Antibody variants against an MmcQ/YjbR family DNA-binding protein

The surface covered by the binder combined a patch of aromatic and aliphatic side chains with positively charged lysines and a loop bearing an arginine. It belonged to an MmcQ/YjbR family DNA-binding protein from Hyphomicrobiales, and the binder was an antibody Fv. All structures, and all gains, losses and ties in binding, were computed rather than measured.

Target sequence: MTLDDYNAFCASLPATNHVVQWGGAHVWKVGEKVFAIAGWSDTAGLAVTFKVSDIAFDILSEQPGCRPAPYLASRGMKWIQRQTGESVDDAALCDYLRESHGLVAAKLTRKARSDLGLMRG

Starting antibody: VH: QVQLQQSGPRLVRPSQTLSLTCAISGDSVDNEFVEWSWIRQSPSRGLEWLGRTLYDGEWSNYYAVSVKSRITVNPDTSRNQFTLQLNSVTPEDTALYYCARDALGERPGGKFDYWGQGTLVTVSS VL: QSALTQPASVSGSPGQSITISCTGTSSDIGKYNEVSWYQQHPDKAPKVLLYDVNKRPSGVSSRFSGSKSGNTASLTISGLQAEDQADYHCSSLADNNQSVFGGGTKLTVL

Modelled complex:
């Protein structure tokens, strides 16, 4: 997945916005909350970090090409970094990005969800 | 820019509750990629981390073992602040209290990158 | 007692290099790469010098460098200057999202 592909996919999700921060990382938010980070890695290629369920965290933490997100996982936060497509290919990554967006959106206040048009989402 | 403004009493009697407030501007207390901590400093103990709060869809609190039975850190999103409550204080709790931001991961500014101005709290009869 | 051990004091002359050690355990410095160093002048809040062992925030001089081996982290100050006279504190992430501090080191520039 290229950076352009990542940005295009995140832009297609409801009520999203983009910022480049944290040393050049491409960060996507739903409302004010981050759901995806690209470029948070010292390796070549596009590393993508996203929020997951508890079950997915346990599974993906053990998969080749994925790891618990640096700094976040040590604090009990359920975020995964995909470094390579070995276990999570680009199609699966898009599915996880959509799920991350949904998990984050569900934790917004009822007012924020209503203001963003995310009711029942 | 991020600023942390502290408020609260400077004198507390033994056995009472010490309460301090840290108001945040230039950032949000529910920013998922920072943590908010209380740290104190005394001549006998140096710098001592007391506890922190963080938000990742849910609030989590972590407390130093030495004060874990007496401490509460409470975030308040409506006022964009977080508070320290330390119960059953003794003269050994006399210290300069700081609130601080803890930036997570490989971010500009690093760990404890912003500090409040400090509040000297005396615990005395 | 501080969770991390630092020398109580160190001294050096202008232009020299000095190193301040910070020794912890396998549950903090030995396990995590989240070691930070703070400079504190009298009557001021601490200011971060290094984070993640060896990374400098914007605006911090390259005279400050850091390293870690096993359970010991080190702050090195090269080309000592009079304004470097201050207290220096180390900190590390520990298990259960704890943070621990060293006892502090007073640097005197002679």
């Amino acid at each position: 997945m290229t950076l352009d592909d990542y940005n295009a996919f995140c832009a297609s999700l409801p009520a999203t916005n983009h910022v480049v921060q944290w040393g050049g990382a491409h960060v996507w938010k739903v409302g004010e909350k981050v759901f995806a980070i690209a470029g948070w890695s010292d390796t070549a290629g596009l590393a993508v970090t996203f929020k997951v369920s508890d079950i997915a965290f346990d599974i993906l933490s053990e998969q080749p090409g994925c790891r618990p997100a640096p700094y976040l996982a040590s604090r009990g936060m359920k975020w995964i970094q995909r470094q390579t497509g070995e276990s999570v290919d680009d199609a699966a990554l898009c599915d996880y990005l959509r799920e991350s967006h949904g998990l984050v959106a569900a934790k917004l206040t009822r007012k924020a969800r209503s203001d963003l048009g995310l009711m029942r989402g | 820019q991020v600023q942390l403004q502290q408020s609260g009493p400077r004198l507390v009697r033994p056995s009472q509750t010490l309460s301090l407030t840290c108001a945040i501007s230039g950032d949000s207390v529910d920013n998922e990629f920072v943590e908010w901590s209380w740290i104190r400093q005394s001549p006998s103990r140096g710098l001592e981390w007391l506890g922190r709060t963080l938000y990742d869809g849910e609030w989590s609190n972590y407390y130093a073992v030495s004060v874990k039975s007496r401490i509460t850190v409470n975030p308040d999103t409506s006022r964009n602040q977080f508070t320290l409550q330390l119960n059953s204080v003794t003269p050994e709790d006399t210290a300069l209290y700081y609130c601080a931001r803890d930036a997570l991961g490989e971010r500009p500014g690093g760990k404890f990158d912003y500090w409040g101005q400090g509040t000297l709290v005396t615990v005395s009869s | 007692q501080s969770a991390l051990t630092q020398p109580a004091s160190v001294s050096g002359s202008p232009g020299q290099s000095i190193t301040i050690s910070c020794t912890g355990t396998s549950s903090d410095i030995g396990k995590y790469n989240e070691v930070s160093w703070y400079q504190q002048h009298p009557d001021k809040a601490p200011k971060v010098l290094l984070y993640d062992v060896n990374k400098r925030p914007s605006g911090v001089s390259s005279r400050f460098s850091g390293s870690k081996s096993g359970n010991t982290a080190s702050l090195t100050i090269s080309g000592l200057q009079a304004e470097d006279q201050a207290d220096y504190h180390c900190s590390s992430l520990a298990d259960n999202n704890q943070s621990v501090f060293g006892g502090g080191t007073k640097l005197t520039v002679l």

Antibody residues carry H: for the heavy chain or L: for the light chain, and are numbered sequentially along each. Target residues have no prefix. Each variant was made from, and compared with, the best design so far, called the reference.

The first variant combined H:G105Y with L:E34D. H:G105, in CDR-H3, had only grazed Y71, while L:E34, in CDR-L1, had formed a salt bridge with R75. The predicted grip on the target loosened sharply. The antibody could not be placed reliably, and the effects of the added ring and the shortened acid could not be separated.

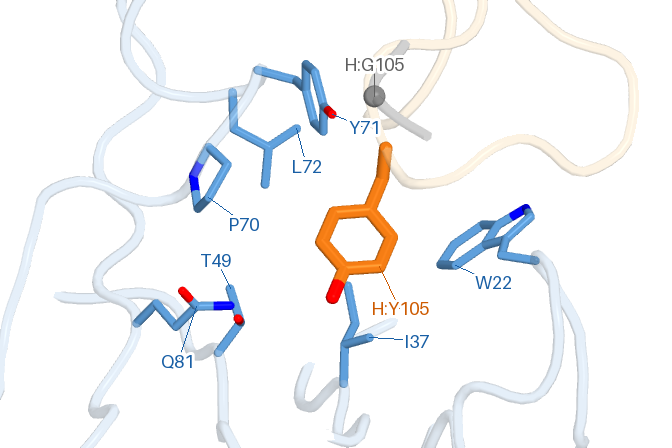
H:G105Y is shown near Y71 and L72, with the old residue gray, the new one orange and target residues blue. The close-ups each come from a single predicted structure, whose polar contacts are dashed; the discussion ignores those that don't recur across predictions.

The next variant paired L:E34D with L:L93Q. Both original residues had met R75, the glutamate through its charge and the CDR-L3 leucine through packing. The modelled interface was much worse than that of the reference. No dependable pose emerged. Disturbing two partners of one arginine was a plausible cause, although neither mutation was tested alone.

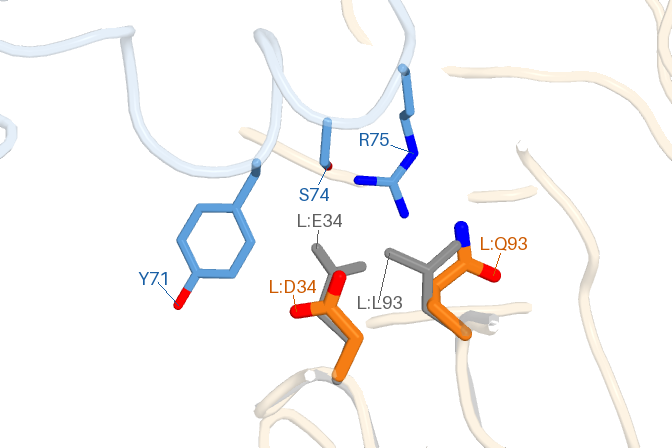
L:E34D and L:L93Q are laid onto the earlier pose beside Y71, S74 and R75.

L:Y32S replaced a CDR-L1 tyrosine that had lightly brushed S74. The interaction was predicted to suffer greatly, and the binding geometry became uncertain. So slight a contact did not explain the loss, though the ring may have supported the neighbouring antibody loops.

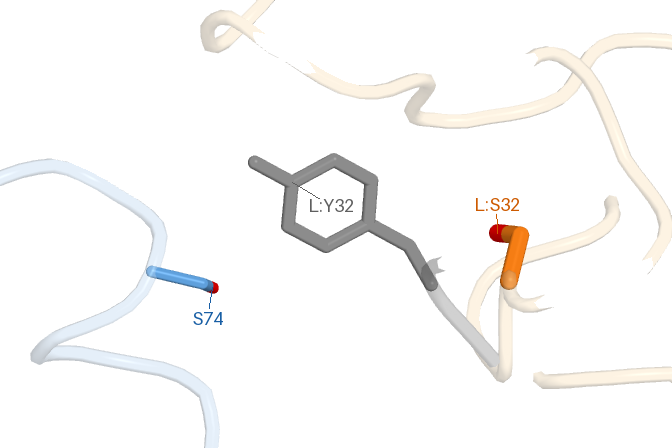
L:Y32S is shown with S74.

H:F33D and H:E106H were introduced together. H:F33, in CDR-H1, had nestled among W22, V34, I37, W40, L72 and W79, and H:E106, in CDR-H3, had leaned on Y71 and hydrogen-bonded to it. The antibody was now expected to bind far less readily, and had no clear placement. Burying a carboxylate among hydrophobic groups is usually costly, but the histidine may also have contributed.

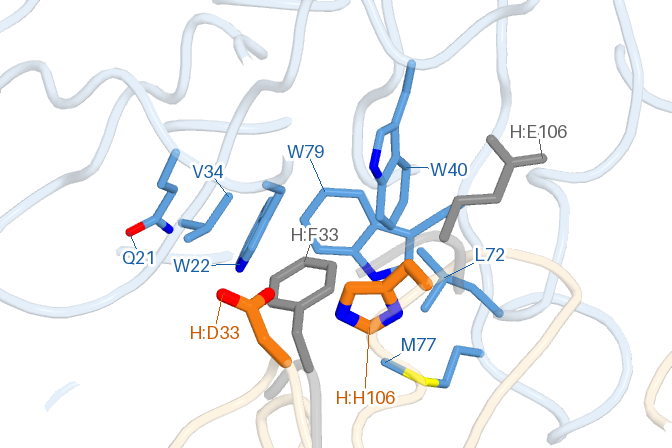
H:F33D and H:E106H are laid onto the earlier pose near W22, V34, L72 and W79.

H:E35L removed a CDR-H1 glutamate that had lain against R75 and formed a salt bridge with it. Computed binding was judged far worse. No trustworthy complex resulted, probably because leucine could offer packing but no charge to complement the arginine.

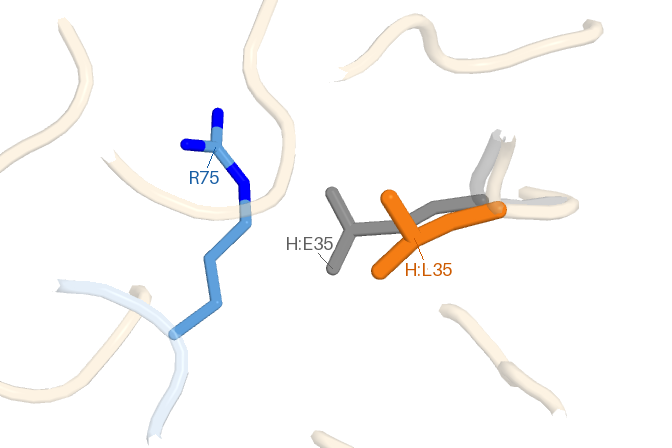
H:E35L is laid onto the earlier pose beside R75.

L:E34T exchanged the other acidic partner of R75 for a short, neutral side chain. The modelled grip slackened greatly, leaving the pose unresolved. Together with the preceding variant, this suggested that R75 needed a carboxylate from each antibody chain.

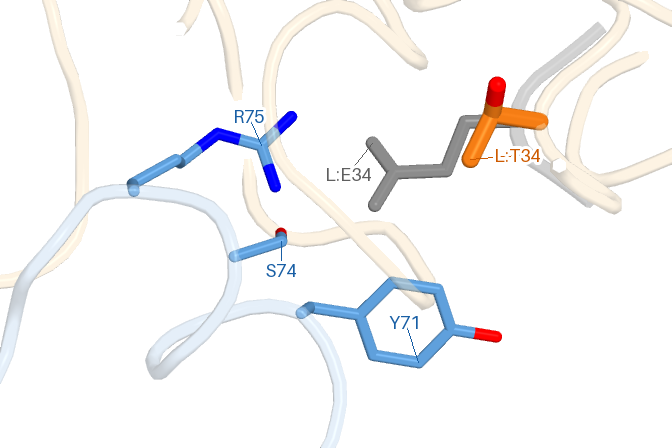
L:E34T is laid onto the earlier pose with Y71, S74 and R75.

H:F33Y added a hydroxyl to the ring seated in the hydrophobic patch around W22 and W79. The predicted interface fell far below that of the reference. Without a credible pose the cause remained uncertain, but the hydroxyl may have lacked room or a hydrogen-bond partner.

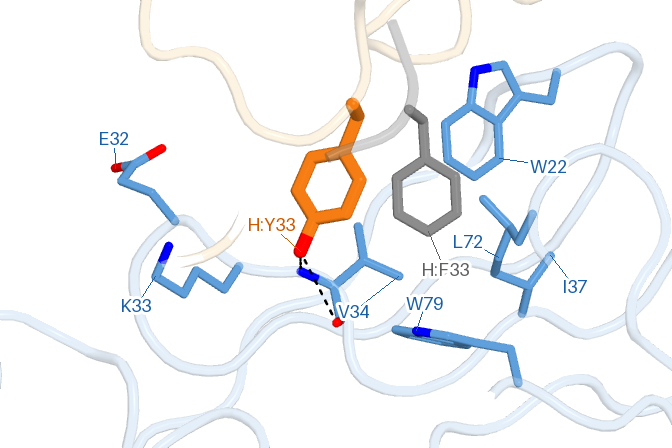
H:F33Y is shown among W22, V34, I37, L72 and W79.

H:F33I put a branched aliphatic side chain in place of the same ring. The computed interaction suffered heavily, and again no contacts could be assigned. Hydrophobicity alone appeared insufficient, perhaps because isoleucine lacked the reach and flat face of phenylalanine.

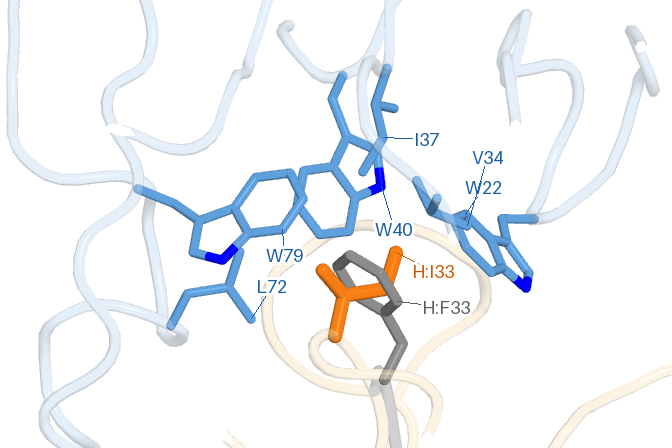
H:F33I is shown with W22, V34, I37, W40, L72 and W79.

H:E32D shortened a CDR-H1 acid that had formed a salt bridge with K51. The antibody was predicted to bind much more readily. In place of that bridge, the aspartate rested against K33 and V34 and hydrogen-bonded to the backbone of V34. A close fit to this strand was apparently worth more than an ion pair between two flexible side chains. This variant became the reference.

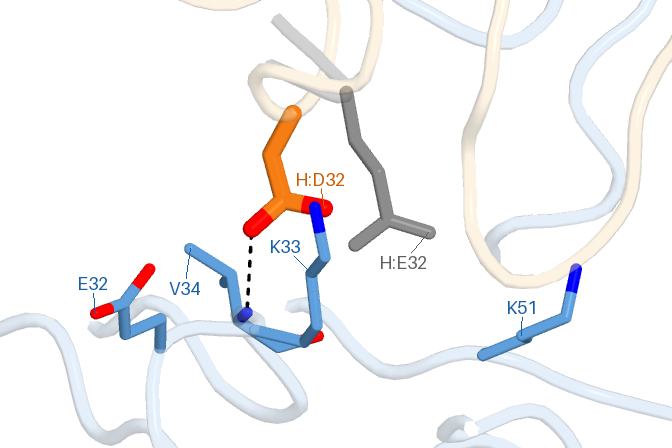
H:E32D is shown with target residues E32, K33, V34 and K51.

H:G110D placed an acid at a CDR-H3 position that had made no lasting contact with the target. Predicted binding was judged about equivalent. The aspartate found no steady partner either, which probably accounted for the tie, and it was not retained.

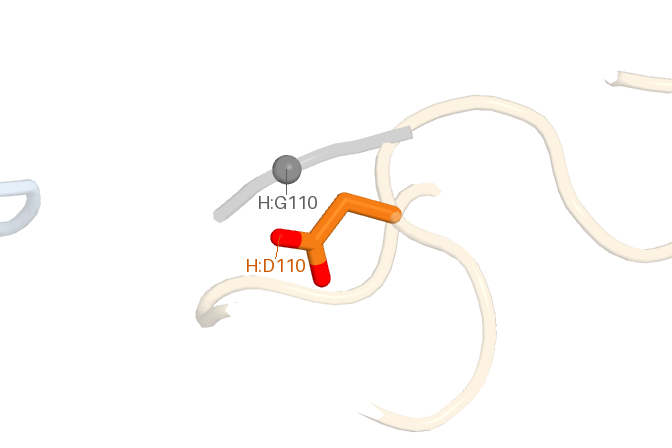
H:G110D is shown with the old binder laid onto the new pose and no target residue close enough to draw.

H:D56M altered a CDR-H2 aspartate that had held K51 through a salt bridge and a backbone hydrogen bond, touched M77 and hydrogen-bonded to W79. The expected grip weakened greatly. Methionine lay against M77 and W79 but made none of the polar bonds, while H:F33 traded contact with M77 for W40. Nonpolar packing seemed a poor substitute for those bonds.

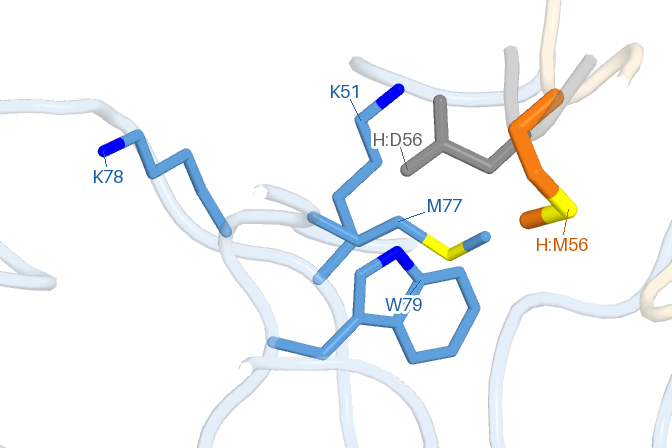
H:D56M is shown with K51, M77, K78 and W79.

H:F33W enlarged the ring that, in this reference, had touched W22, V34, I37, L72, M77 and W79. The modelled interface was far poorer. Tryptophan still occupied the patch, reaching W40 instead of M77, but H:D30 lost its salt bridge with K33 and H:D32 lost its hold on V34. The larger ring probably pushed the adjoining part of CDR-H1 out of place.

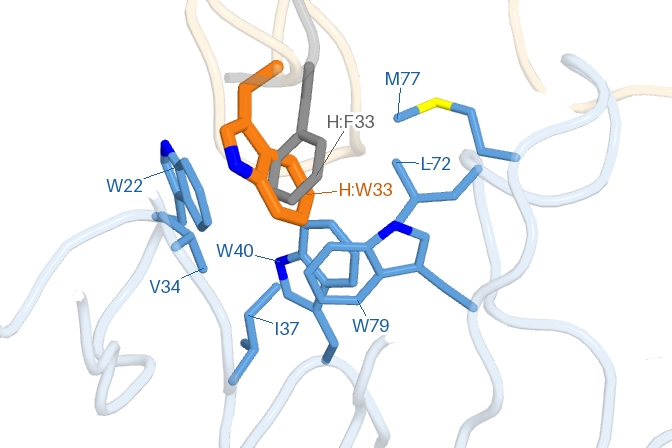
H:F33W is shown among W22, V34, I37, W40, L72, M77 and W79.

H:D32L replaced the aspartate that had fitted against K33 and bonded to the backbone of V34. The predicted interaction suffered severely. Leucine kept only the packing against V34, although H:E106 gained contact with Y71. Since leucine resembles aspartate in shape, and glutamate had also done worse, the position seemed to require both short reach and a hydrogen-bond acceptor.

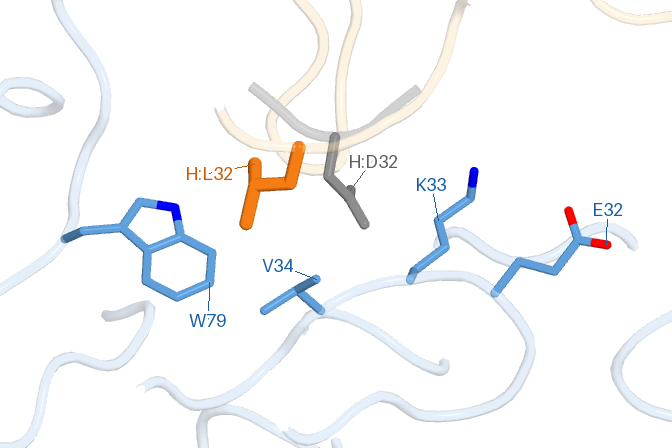
H:D32L is shown with target residues E32, K33, V34 and W79.

H:D102N turned a CDR-H3 acid at the fringe of R75 into its amide. The antibody was expected to bind more readily. Asparagine hydrogen-bonded to R75, and H:E106 gained hydrogen bonds to the backbone of W22 and G23. With glutamates already balancing the arginine, a neutral partner may have eased the crowding of negative charge. The mutation joined H:E32D in the reference.

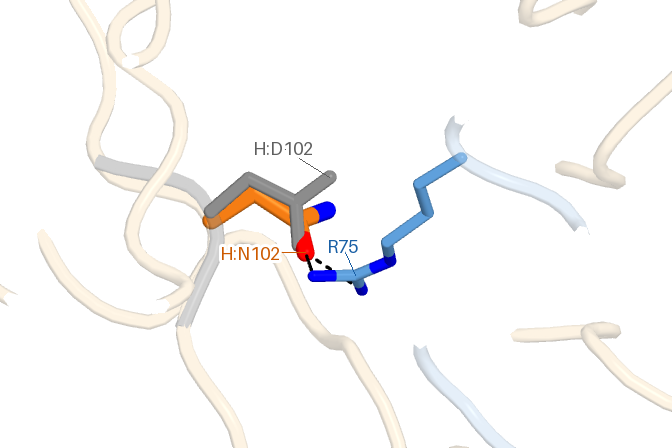
H:D102N is shown beside R75.

H:E106D shortened the glutamate that now touched W22 and bonded to the backbone of W22 and G23. Computed binding was judged much the same. Aspartate preserved only a hydrogen bond between its own backbone and that of G23, suggesting that the glutamate's side-chain contacts added little on balance. The reference kept H:E106.

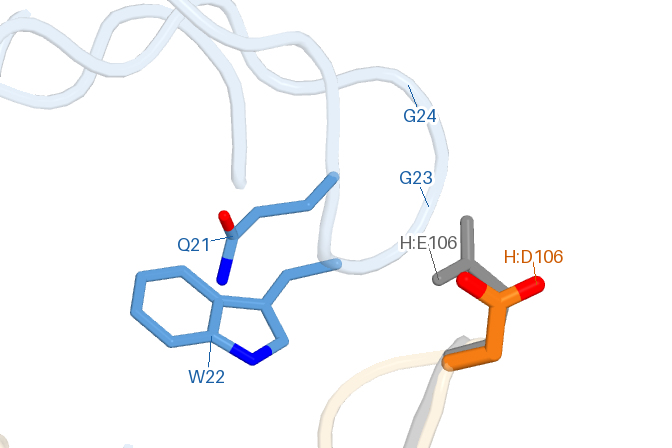
H:E106D is shown with Q21, W22, G23 and G24.

H:G57L and H:G110F replaced glycines in CDR-H2 and CDR-H3 that had scarcely reached K107 and R75, respectively. The predicted grip tightened. Leucine settled against K51 and the helical residues L103, V104 and K107, while phenylalanine covered Y71, L72, R75 and M77. Elsewhere, H:D56 gained a hydrogen bond to the backbone of K78 and H:L104 met Y71, whereas H:F33 left M77 and H:Y55 lost a hydrogen bond to the backbone of K107. Burial of more nonpolar surface was the likely benefit, though neither mutation could be credited alone. Both were carried forward.

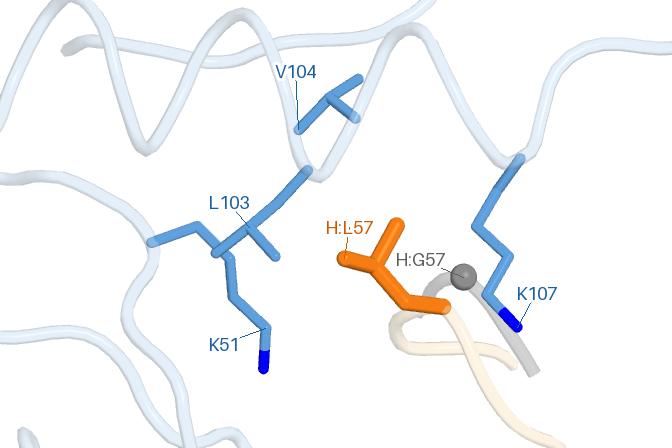
H:G57L is shown with K51, L103, V104 and K107.

H:L57I changed the branching of the side chain lying against K51, L103, V104 and K107. The modelled interface was about equal to that of the reference. Isoleucine missed L103 but kept the other contacts, so the site appeared to tolerate either shape. Leucine was retained.

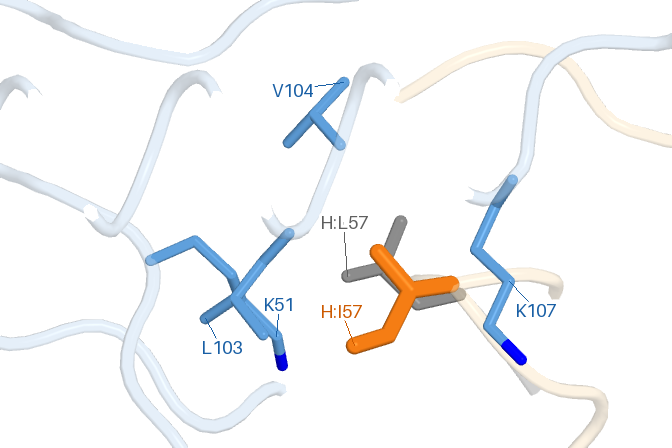
H:L57I is shown with K51, L103, V104 and K107.

The best design overall carried H:E32D, H:G57L, H:D102N and H:G110F. It was predicted to bind far better than the starting antibody, and its interface was modelled with confidence.

Final antibody: VH: QVQLQQSGPRLVRPSQTLSLTCAISGDSVDNDFVEWSWIRQSPSRGLEWLGRTLYDLEWSNYYAVSVKSRITVNPDTSRNQFTLQLNSVTPEDTALYYCARNALGERPGFKFDYWGQGTLVTVSS VL: QSALTQPASVSGSPGQSITISCTGTSSDIGKYNEVSWYQQHPDKAPKVLLYDVNKRPSGVSSRFSGSKSGNTASLTISGLQAEDQADYHCSSLADNNQSVFGGGTKLTVL

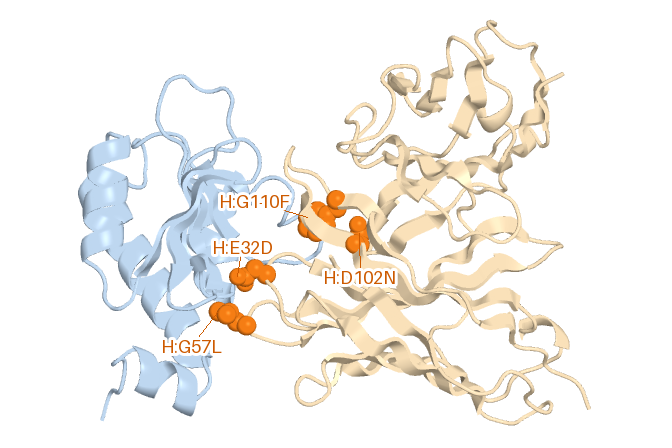
The whole final complex is shown with the target pale blue, the binder pale orange and the side chains that differ from the start as orange spheres.

Against this target, the predictions favored phenylalanine at H:33 in the hydrophobic patch, with aspartate at H:32 to meet the backbone of V34 and at H:56 to engage K51 and W79. Around R75 they favored glutamates at H:35 and L:34 and a neutral asparagine at H:102, with tyrosine kept at L:32 beside S74. They also favored, as a pair, leucine or isoleucine at H:57 against the helix and phenylalanine at H:110 against the R75 loop, while either acid served at H:106. They argued against making H:33 smaller, larger or more polar, removing either salt bridge to R75, and trading the polar bonds of H:32 or H:56 for hydrophobic contact alone.